The target was an L,D-transpeptidase family protein from Leptospira.

Target sequence: MIPVSFGRSGLISQEQKREGDGFTPYGSFPIRRILGKENLSIRSLEYTKIQKNDHWSDVPTSKHYNQLIRKKEKGATPLWNSPNYQLFIVIEHNTNPSIPGNGSMIFIHPWEETKPTSGCVGVKLVDLQAILQHLDGSKNPFILIIPSDENN

Starting minibinder: MKEEKEEIPIEDLSGKARKVFEKILKELTPGFPMSGSEDKKGPIYVLPLDEETLKRLRELEKKYKKELEEAGIERVVYFEEDGSLRIVRKKRKR

Here is the predicted structure of the unmutated complex.
């Protein structure tokens, strides 16, 4: 069992997720894209090596909202200088197509497990590496995030 | 008159249906389930959706048939389009 961190607000449905709300979206997400700073090969999965000027647009008004950008964009998040983006899996919430404001940059990435995230799923780097060693894109892997069974 | 049925994504299940399906998911998971804090977080599963896993799912449906019936679950449906698992059940009335 691998310990993980979720967003500071907890879990929310994909339909209710909004940019900046501090929730991690729950549901079923295909695993399609892996990114990182080192050269890697993942079985039958797309891997993108991050470059020095890469940004991810979390700017709702951007034409590139919730996409990787190979250059600076005003307000977008740089990837290179953060240890969080040493290696990460994209959780395909609000991707292709992206609806402005419904949330962006939801990843499984390295994190200090004792703290909540702003919406991503945080894990230790060694655990993330172990997960990737067992992935095979030809087997159509997906991630399922299930909210706690709470009585209302 | 025909019974009304609904499809519910497994992540939206609660109660008995949730509990029996979590047993099934744990037996399907190839050894790397993830879990956050119990007070705010639910479990995370990473699942391959290949022929072998679908065969195992069918076997587990038979194994837990009684519990599934008691929870009102008629069958489990896999949607390849988005990689989701859903259940079919009778719609609630009253």
């Amino acid at each position: 069992m691998i310990p993980v961190s979720f967003g500071r607000s907890g879990l929310i449905s994909q339909e209710q997720k909004r940019e900046g709300d501090g929730f991690t979206p729950y549901g079923s997400f295909p695993i399609r894209r892996i990114l990182g700073k080192e050269n890697l090969s993942i079985r039958s999965l797309e891997y993108t090596k991050i470059q020095k000027n890469d940004h991810w647009s979390d700017v709702p008004t951007s034409k590139h909202y919730n996409q990787l950008i190979r250059k600076k964009e005003k307000g977008a998040t740089p990837l290179w200088n953060s240890p969080n983006y040493q290696l990460f899996i994209v959780i395909e919430h609000n991707t292709n197509p992206s609806i402005p404001g419904n949330g962006s940059m939801i990843f499984i990435h390295p994190w200090e497990e004792t703290k909540p995230t702003s919406g991503c799923v945080g894990v230790k780097l060694v655990d993330l590496q172990a997960i990737l060693q067992h992935l095979d894109g030809s087997k159509n892997p997906f991630i399922l995030i299930i909210p706690s069974d709470e009585n209302n | 008159m025909k019974e009304e049925k609904e499809e519910i994504p497994i992540e939206d299940l609660s109660g008995k249906a949730r509990k029996v399906f979590e047993k099934i998911l744990k037996e399907l998971t190839p050894g790397f389930p993830m879990s956050g804090s119990e007070d705010k977080k639910g479990p995370i599963y990473v699942l391959p959706l290949d022929e072998e896993t679908l065969k195992r799912l069918r076997e587990l449906e038979k194994k837990y048939k009684k519990e599934l019936e008691e929870a009102g679950i008629e069958r489990v449906v896999y949607f390849e389009e988005d990689g989701s698992l859903r259940i079919v059940r009778k719609k609630r009335k009253r």

All structures and outcomes described here were computed, not measured.

## Candidate 1: positions 25 and 47

There was reason to expect that swapping the binder's Leu25 to Glu and Leu47 to Val made binding far weaker. Leu25 had rested against target Leu144, and Leu47 against target Phe142, but the variant could not be placed reliably on the target. A charge beside this hydrophobic patch, a shorter side chain over it, or both may have been responsible. The starting design remained the current lead.

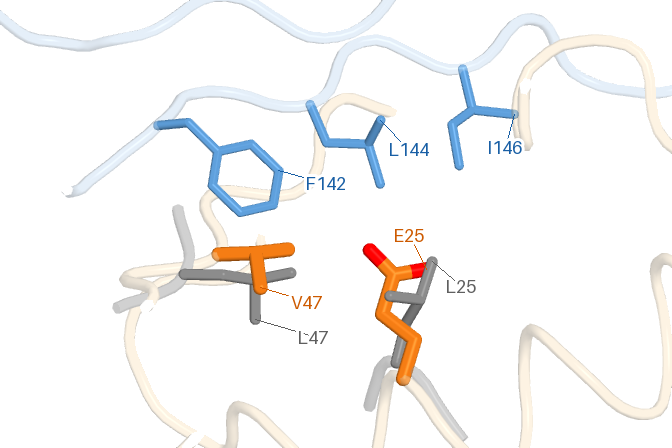
Leu25 to Glu and Leu47 to Val near target Phe142, Leu144 and Ile146, with old side chains gray, new ones orange and target residues blue. Here and below, any dashes link polar atoms that lie close in one sampled model; a bond that most other predictions lack is treated as absent in the text.

## Candidate 2: position 33

Taken alone, Pro33 to Val may well have tightened predicted binding, and this candidate became the current lead. Both residues touched target Met1 and shared a backbone hydrogen bond with target Ile2. Valine suits a strand better than proline, which may explain the gain. Elsewhere, binder Glu11 reached target Ile146, and binder Leu49 added a backbone bond with target Asn140.

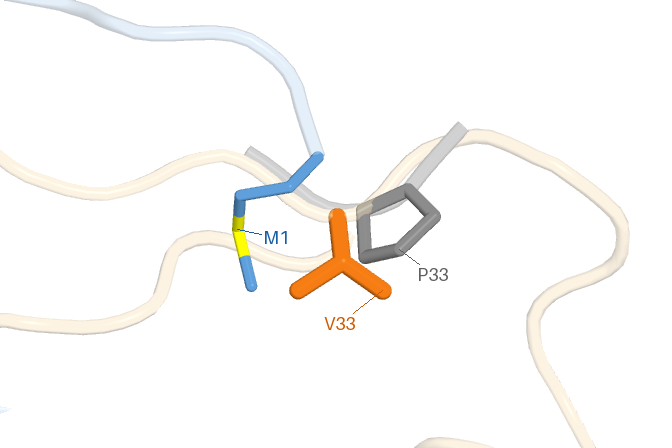
Pro33 to Val beside target Met1.

## Candidate 3: positions 18, 43 and 47

Together, Arg18 to Lys, Pro43 to Lys and Leu47 to Ile were expected to improve binding, and all were carried forward. Lys18 added contact with target Ser148, while Lys43 kept the backbone bond to target Ile146 without proline's packing. Ile47 shifted its side-chain contact from target Phe142 to Leu144. Replacing another strand proline may have helped, but no swap could be credited individually.

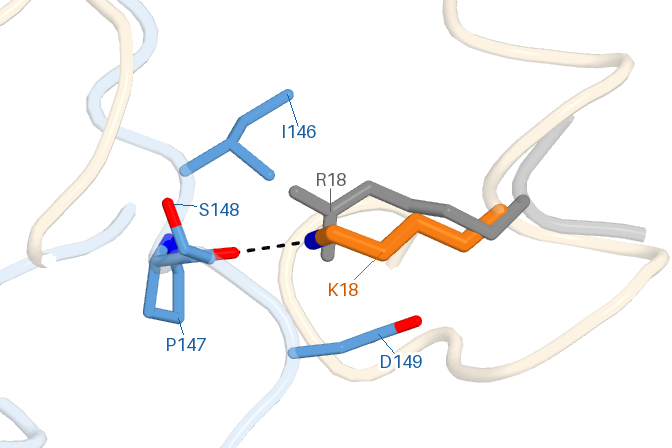
Arg18 to Lys beside target Ile146 through Asp149.

## Candidate 4: positions 33 and 47

With Val33 to Ser and Ile47 to Ala, modelled engagement likely faded, so neither was kept. Both positions retained their backbone bonds, but Ala47 touched target Phe142 instead of Leu144. Serine and alanine offer less hydrophobic surface and favor strands less, so either could have contributed.

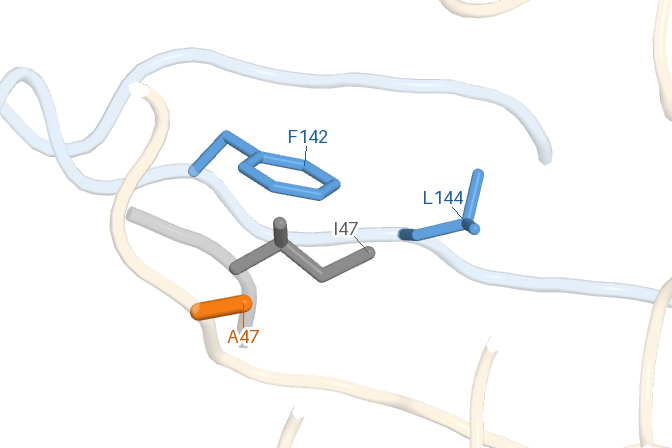
Ile47 to Ala near target Phe142 and Leu144.

## Candidate 5: positions 11, 35 and 83

Put simply, Glu11 to Ser, Ser35 to Asp and Gly83 to Leu left the predicted grip about the same, and the current lead stayed. Ser11 only grazed target Tyr26, Gly27 and Ile146, where glutamate had packed. Asp35 preserved the backbone bonds to target Ile2 and Val4. Leu83 traded a hydrogen bond to target Ser28 for contact with target Asn140, so gains and losses may have balanced.

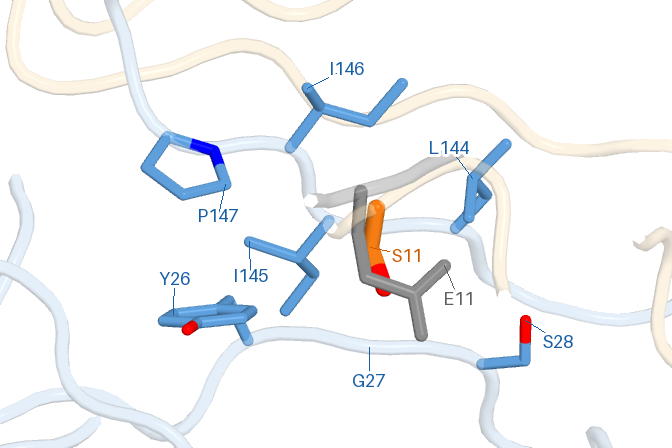
Glu11 to Ser near target Tyr26, Gly27 and Ile146.

## Candidate 6: positions 25, 40 and 49

For Leu25 to Met, Lys40 to Ala and Leu49 to Met, the predicted call was reduced binding, and the swaps were dropped. Met25 met target Leu144 more fully, binder position 40 stayed peripheral, and Met49 kept leucine's contacts with target Lys139, Asn140 and Phe142. These contacts did not explain the decline, though binder Gly15 and Lys18 both lost contacts with target Asp149.

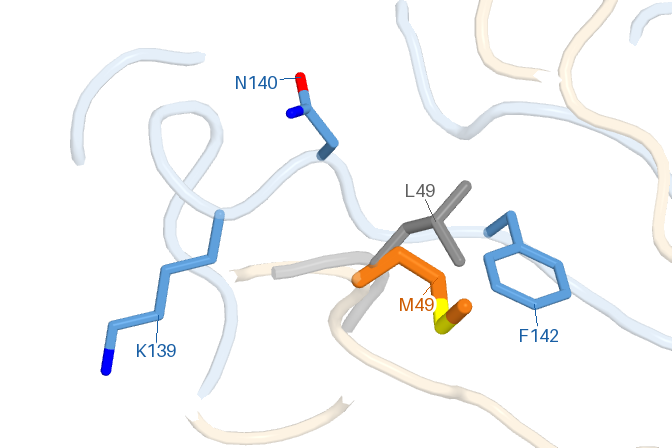
Leu49 to Met beside target Lys139, Asn140 and Phe142.

## Candidate 7: positions 18, 34 and 47

There was reason to expect that Lys18 to Arg, Met34 to Leu and Ile47 to Leu made binding neither stronger nor weaker. None was adopted. Arg18 still bonded to the backbone of target Pro147, and Leu47 returned to target Phe142. Leu34 lost methionine's packing against target Ile2, Val4 and Ile131, but binder Val33 reached target Ile131 and His134, perhaps compensating.

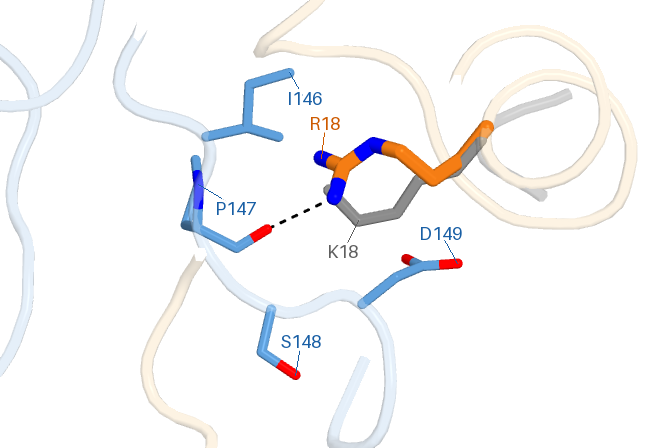
Lys18 to Arg beside target Ile146 through Asp149.

## Candidate 8: position 41

On its own, Lys41 to Glu may well have matched the current lead in predicted affinity, and it was not kept. Glutamate gave up lysine's contacts with target Gly7 and Gly10 and leaned on target Phe6. The backbone bond to target Ser148 survived, suggesting that charge mattered little here.

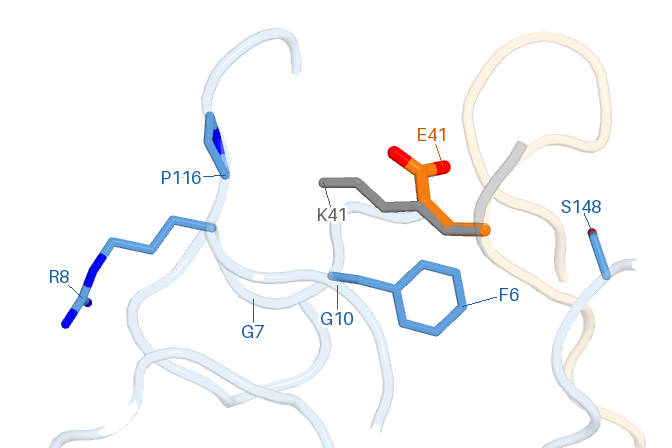
Lys41 to Glu near target Phe6, Gly7, Gly10 and Ser148.

## Candidate 9: positions 14 and 47

With Ser14 to Phe and Ile47 to Ala, computed engagement likely weakened, and the current lead stood. Like serine, Phe14 hardly reached target Asp149. Ala47 again lost target Leu144, making the smaller side chain the likelier cause, although it was not tested alone.

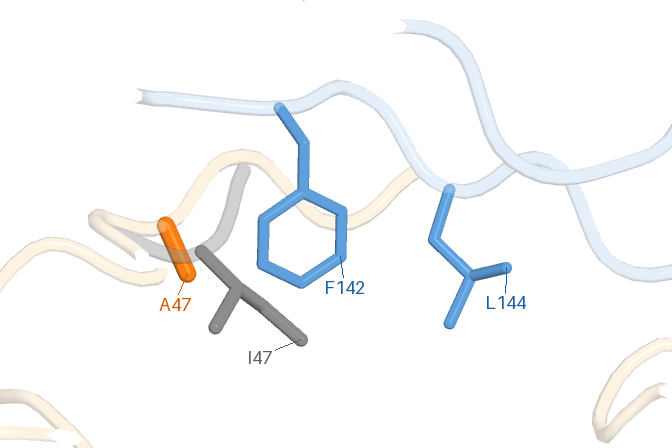
Ile47 to Ala beside target Phe142 and Leu144.

## Candidate 10: positions 41 and 65

In short, with Lys41 to Arg and Lys65 to Leu the binder was predicted to stick much as before, and neither was retained. Arg41 moved a hydrogen bond from the backbone of target Gly7 to that of target Ser9, keeping the other contacts. Binder position 65 had no lasting target contact with either side chain.

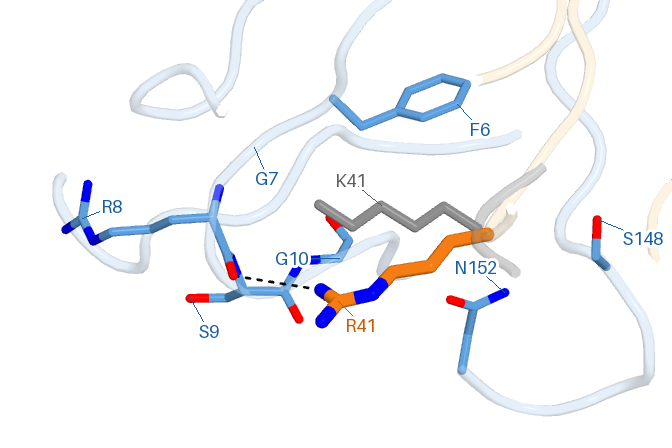
Lys41 to Arg near target Gly7, Ser9, Gly10 and Ser148.

## Candidate 11: positions 10, 18 and 43

Ile10 to Leu, Lys18 to Arg and Lys43 to Ser were expected to leave binding about as it was, so the current lead remained. Leu10 lost the packing against target Ile146, while Arg18 held the bond to target Pro147. Ser43 paired with the backbone of target Ile146 just as lysine had, suggesting that a long side chain was unnecessary there.

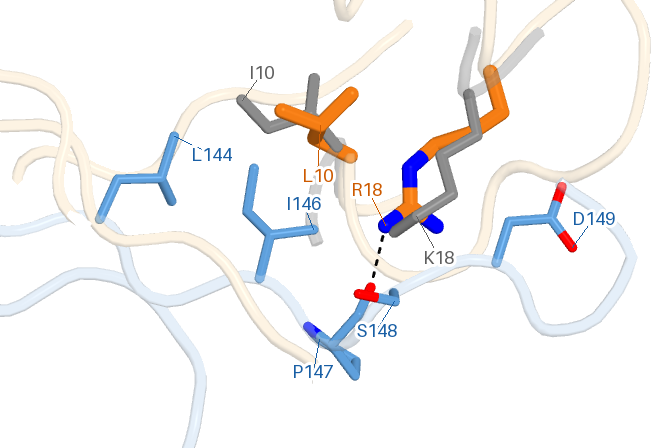
Lys18 to Arg and Ile10 to Leu near target Leu144, Ile146, Pro147 and Asp149.

## Candidate 12: positions 33, 41 and 42

With Val33 to Trp, Lys41 to Met and Gly42 to Phe, modelled engagement likely fell sharply, and all were discarded. Trp33 lost the backbone bond to target Ile2, and Met41 left target Gly7 and Gly10 for the target's C-terminal tail. Phe42 gained hydrophobic contacts, including target Phe6 and Leu11, but lost glycine's bond to target Ser148. Binder Glu22 also came near the like-charged target Glu150. The added bulk may have distorted the fit.

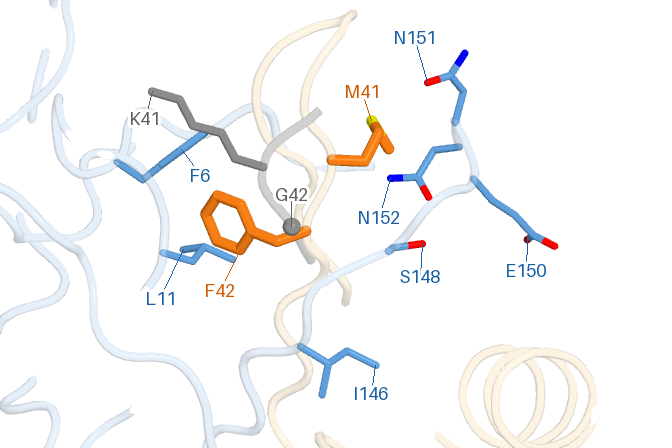
Lys41 to Met and Gly42 to Phe near target Phe6, Leu11, Ser148 and Glu150.

## Candidate 13: positions 22 and 33

Put simply, Glu22 to Tyr and Val33 to Leu loosened the predicted grip, and neither was kept. Tyr22 gained packing against target Ile146 and a hydrogen bond to target Pro147. However, Leu33 lost its hold on target Met1 and Ile2, and binder Ser35 lost its backbone bond with target Val4. Frayed strand pairing plausibly outweighed the new contacts.

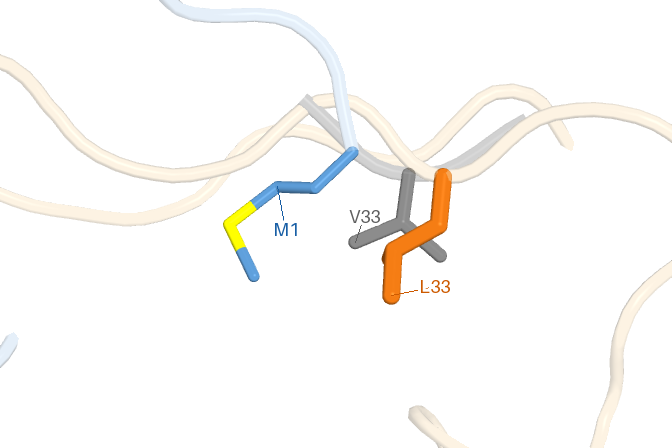
Val33 to Leu beside target Met1.

## Candidate 14: positions 10 and 37

For Ile10 to Val and Ser37 to Glu, the prediction was enhanced binding, and this candidate became the current lead. Val10 settled against target Leu144 instead of Ile146. Glu37 exchanged serine's hydrogen bonds to target Val4 and Glu113 for packing against target Pro3. Binder Ile47 and Leu85 both gained contact with target Phe142, so better packing may have repaid the lost bonds, though the swaps' separate shares were unknown.

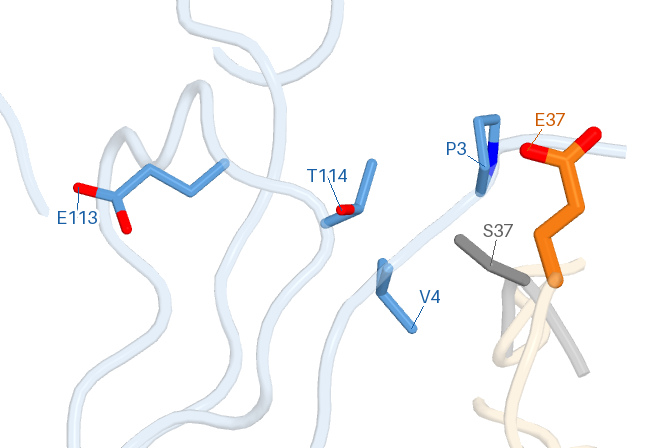
Ser37 to Glu near target Pro3, Val4 and Glu113.

## Candidate 15: position 78

There was reason to expect that Tyr78 to Phe made little difference to binding, and tyrosine stayed. It had only brushed target Phe142, and phenylalanine made no persistent contact, so the hydroxyl apparently contributed little.

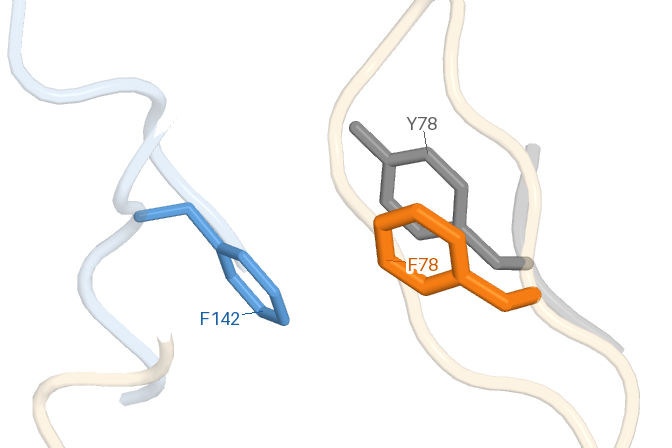
Tyr78 to Phe near target Phe142.

## Candidate 16: position 87

Taken alone, the Ile87 to Val variant may well have bound as tightly as the current lead in the model, and it was set aside. Neither residue steadily touched the target, which probably explained why losing one carbon was tolerated.

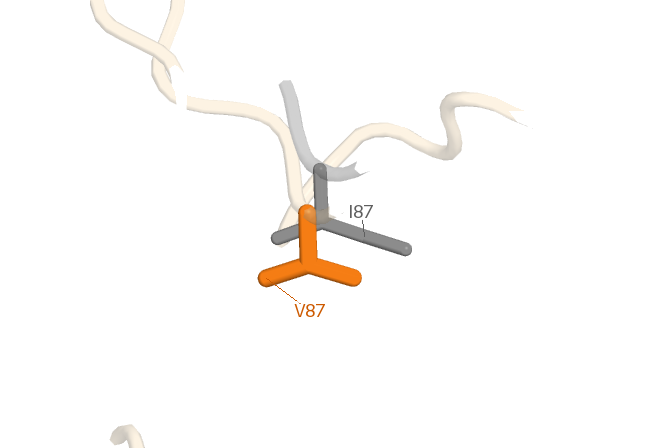
Ile87 to Val, with no target residue close enough to draw.

## Candidate 17: position 22

Glu22 to Asp was expected to leave binding essentially unchanged and was not adopted. Glutamate had merely skimmed target Ile146, so the shorter aspartate, with the same charge and no regular contact, presumably had little to lose.

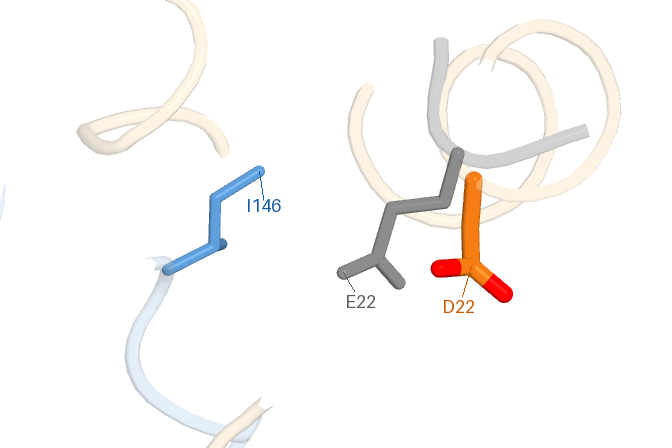
Glu22 to Asp near target Ile146.

## Candidate 18: positions 47 and 49

With Ile47 to Ala and Leu49 to Ile, predicted engagement likely faded, and both were dropped. Ile49 kept leucine's contacts and added hydrogen bonds to target Asn140. Ala47, however, reached only target Phe142, whereas isoleucine had also covered target Leu144. That loss echoed the earlier alanine candidates and was the more plausible cause.

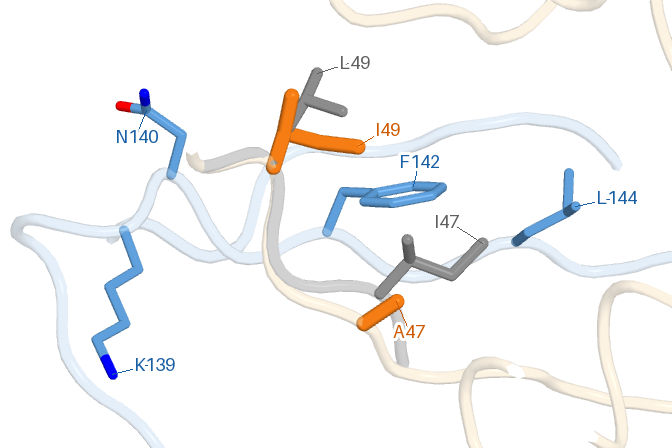
Ile47 to Ala and Leu49 to Ile near target Lys139, Asn140, Phe142 and Leu144.

## What the predictions favored

Candidate 14 was the best overall, with far better predicted binding than the start. It carried Ile10 to Val, Arg18 to Lys, Pro33 to Val, Ser37 to Glu, Pro43 to Lys and Leu47 to Ile.

Final sequence: MKEEKEEIPVEDLSGKAKKVFEKILKELTPGFVMSGEEDKKGKIYVIPLDEETLKRLRELEKKYKKELEEAGIERVVYFEEDGSLRIVRKKRKR

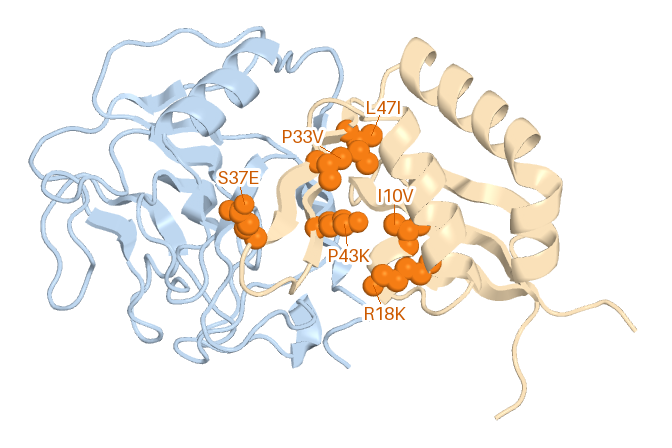
The final complex, with the target pale blue, the binder pale orange and side chains that differ from the start as orange spheres.

The predictions favored two binder strands pairing with the target's backbone: positions 33 to 35 along target Ile2 and Val4, and positions 43 to 47 along target Phe142 to Ile146. Valine at binder position 33 was the only improvement isolated by a single swap. Position 47 appeared to need a large aliphatic residue, isoleucine or leucine, over target Phe142 and Leu144, supported by binder Val10, Leu25, Leu49 and Leu85. Binder Phe32, Met34 and Ile44 supplied further hydrophobic packing.

The binder's polar positions were more permissive: 18 accepted lysine or arginine, 43 lysine or serine, and 41 either charge. The predictions argued against proline at 33 and, from combined swaps only, against serine, leucine or tryptophan there, alanine at 47, glutamate at 25 and phenylalanine at 42. Above all, they favored intact strand pairing and a well-covered hydrophobic patch over extra contacts elsewhere.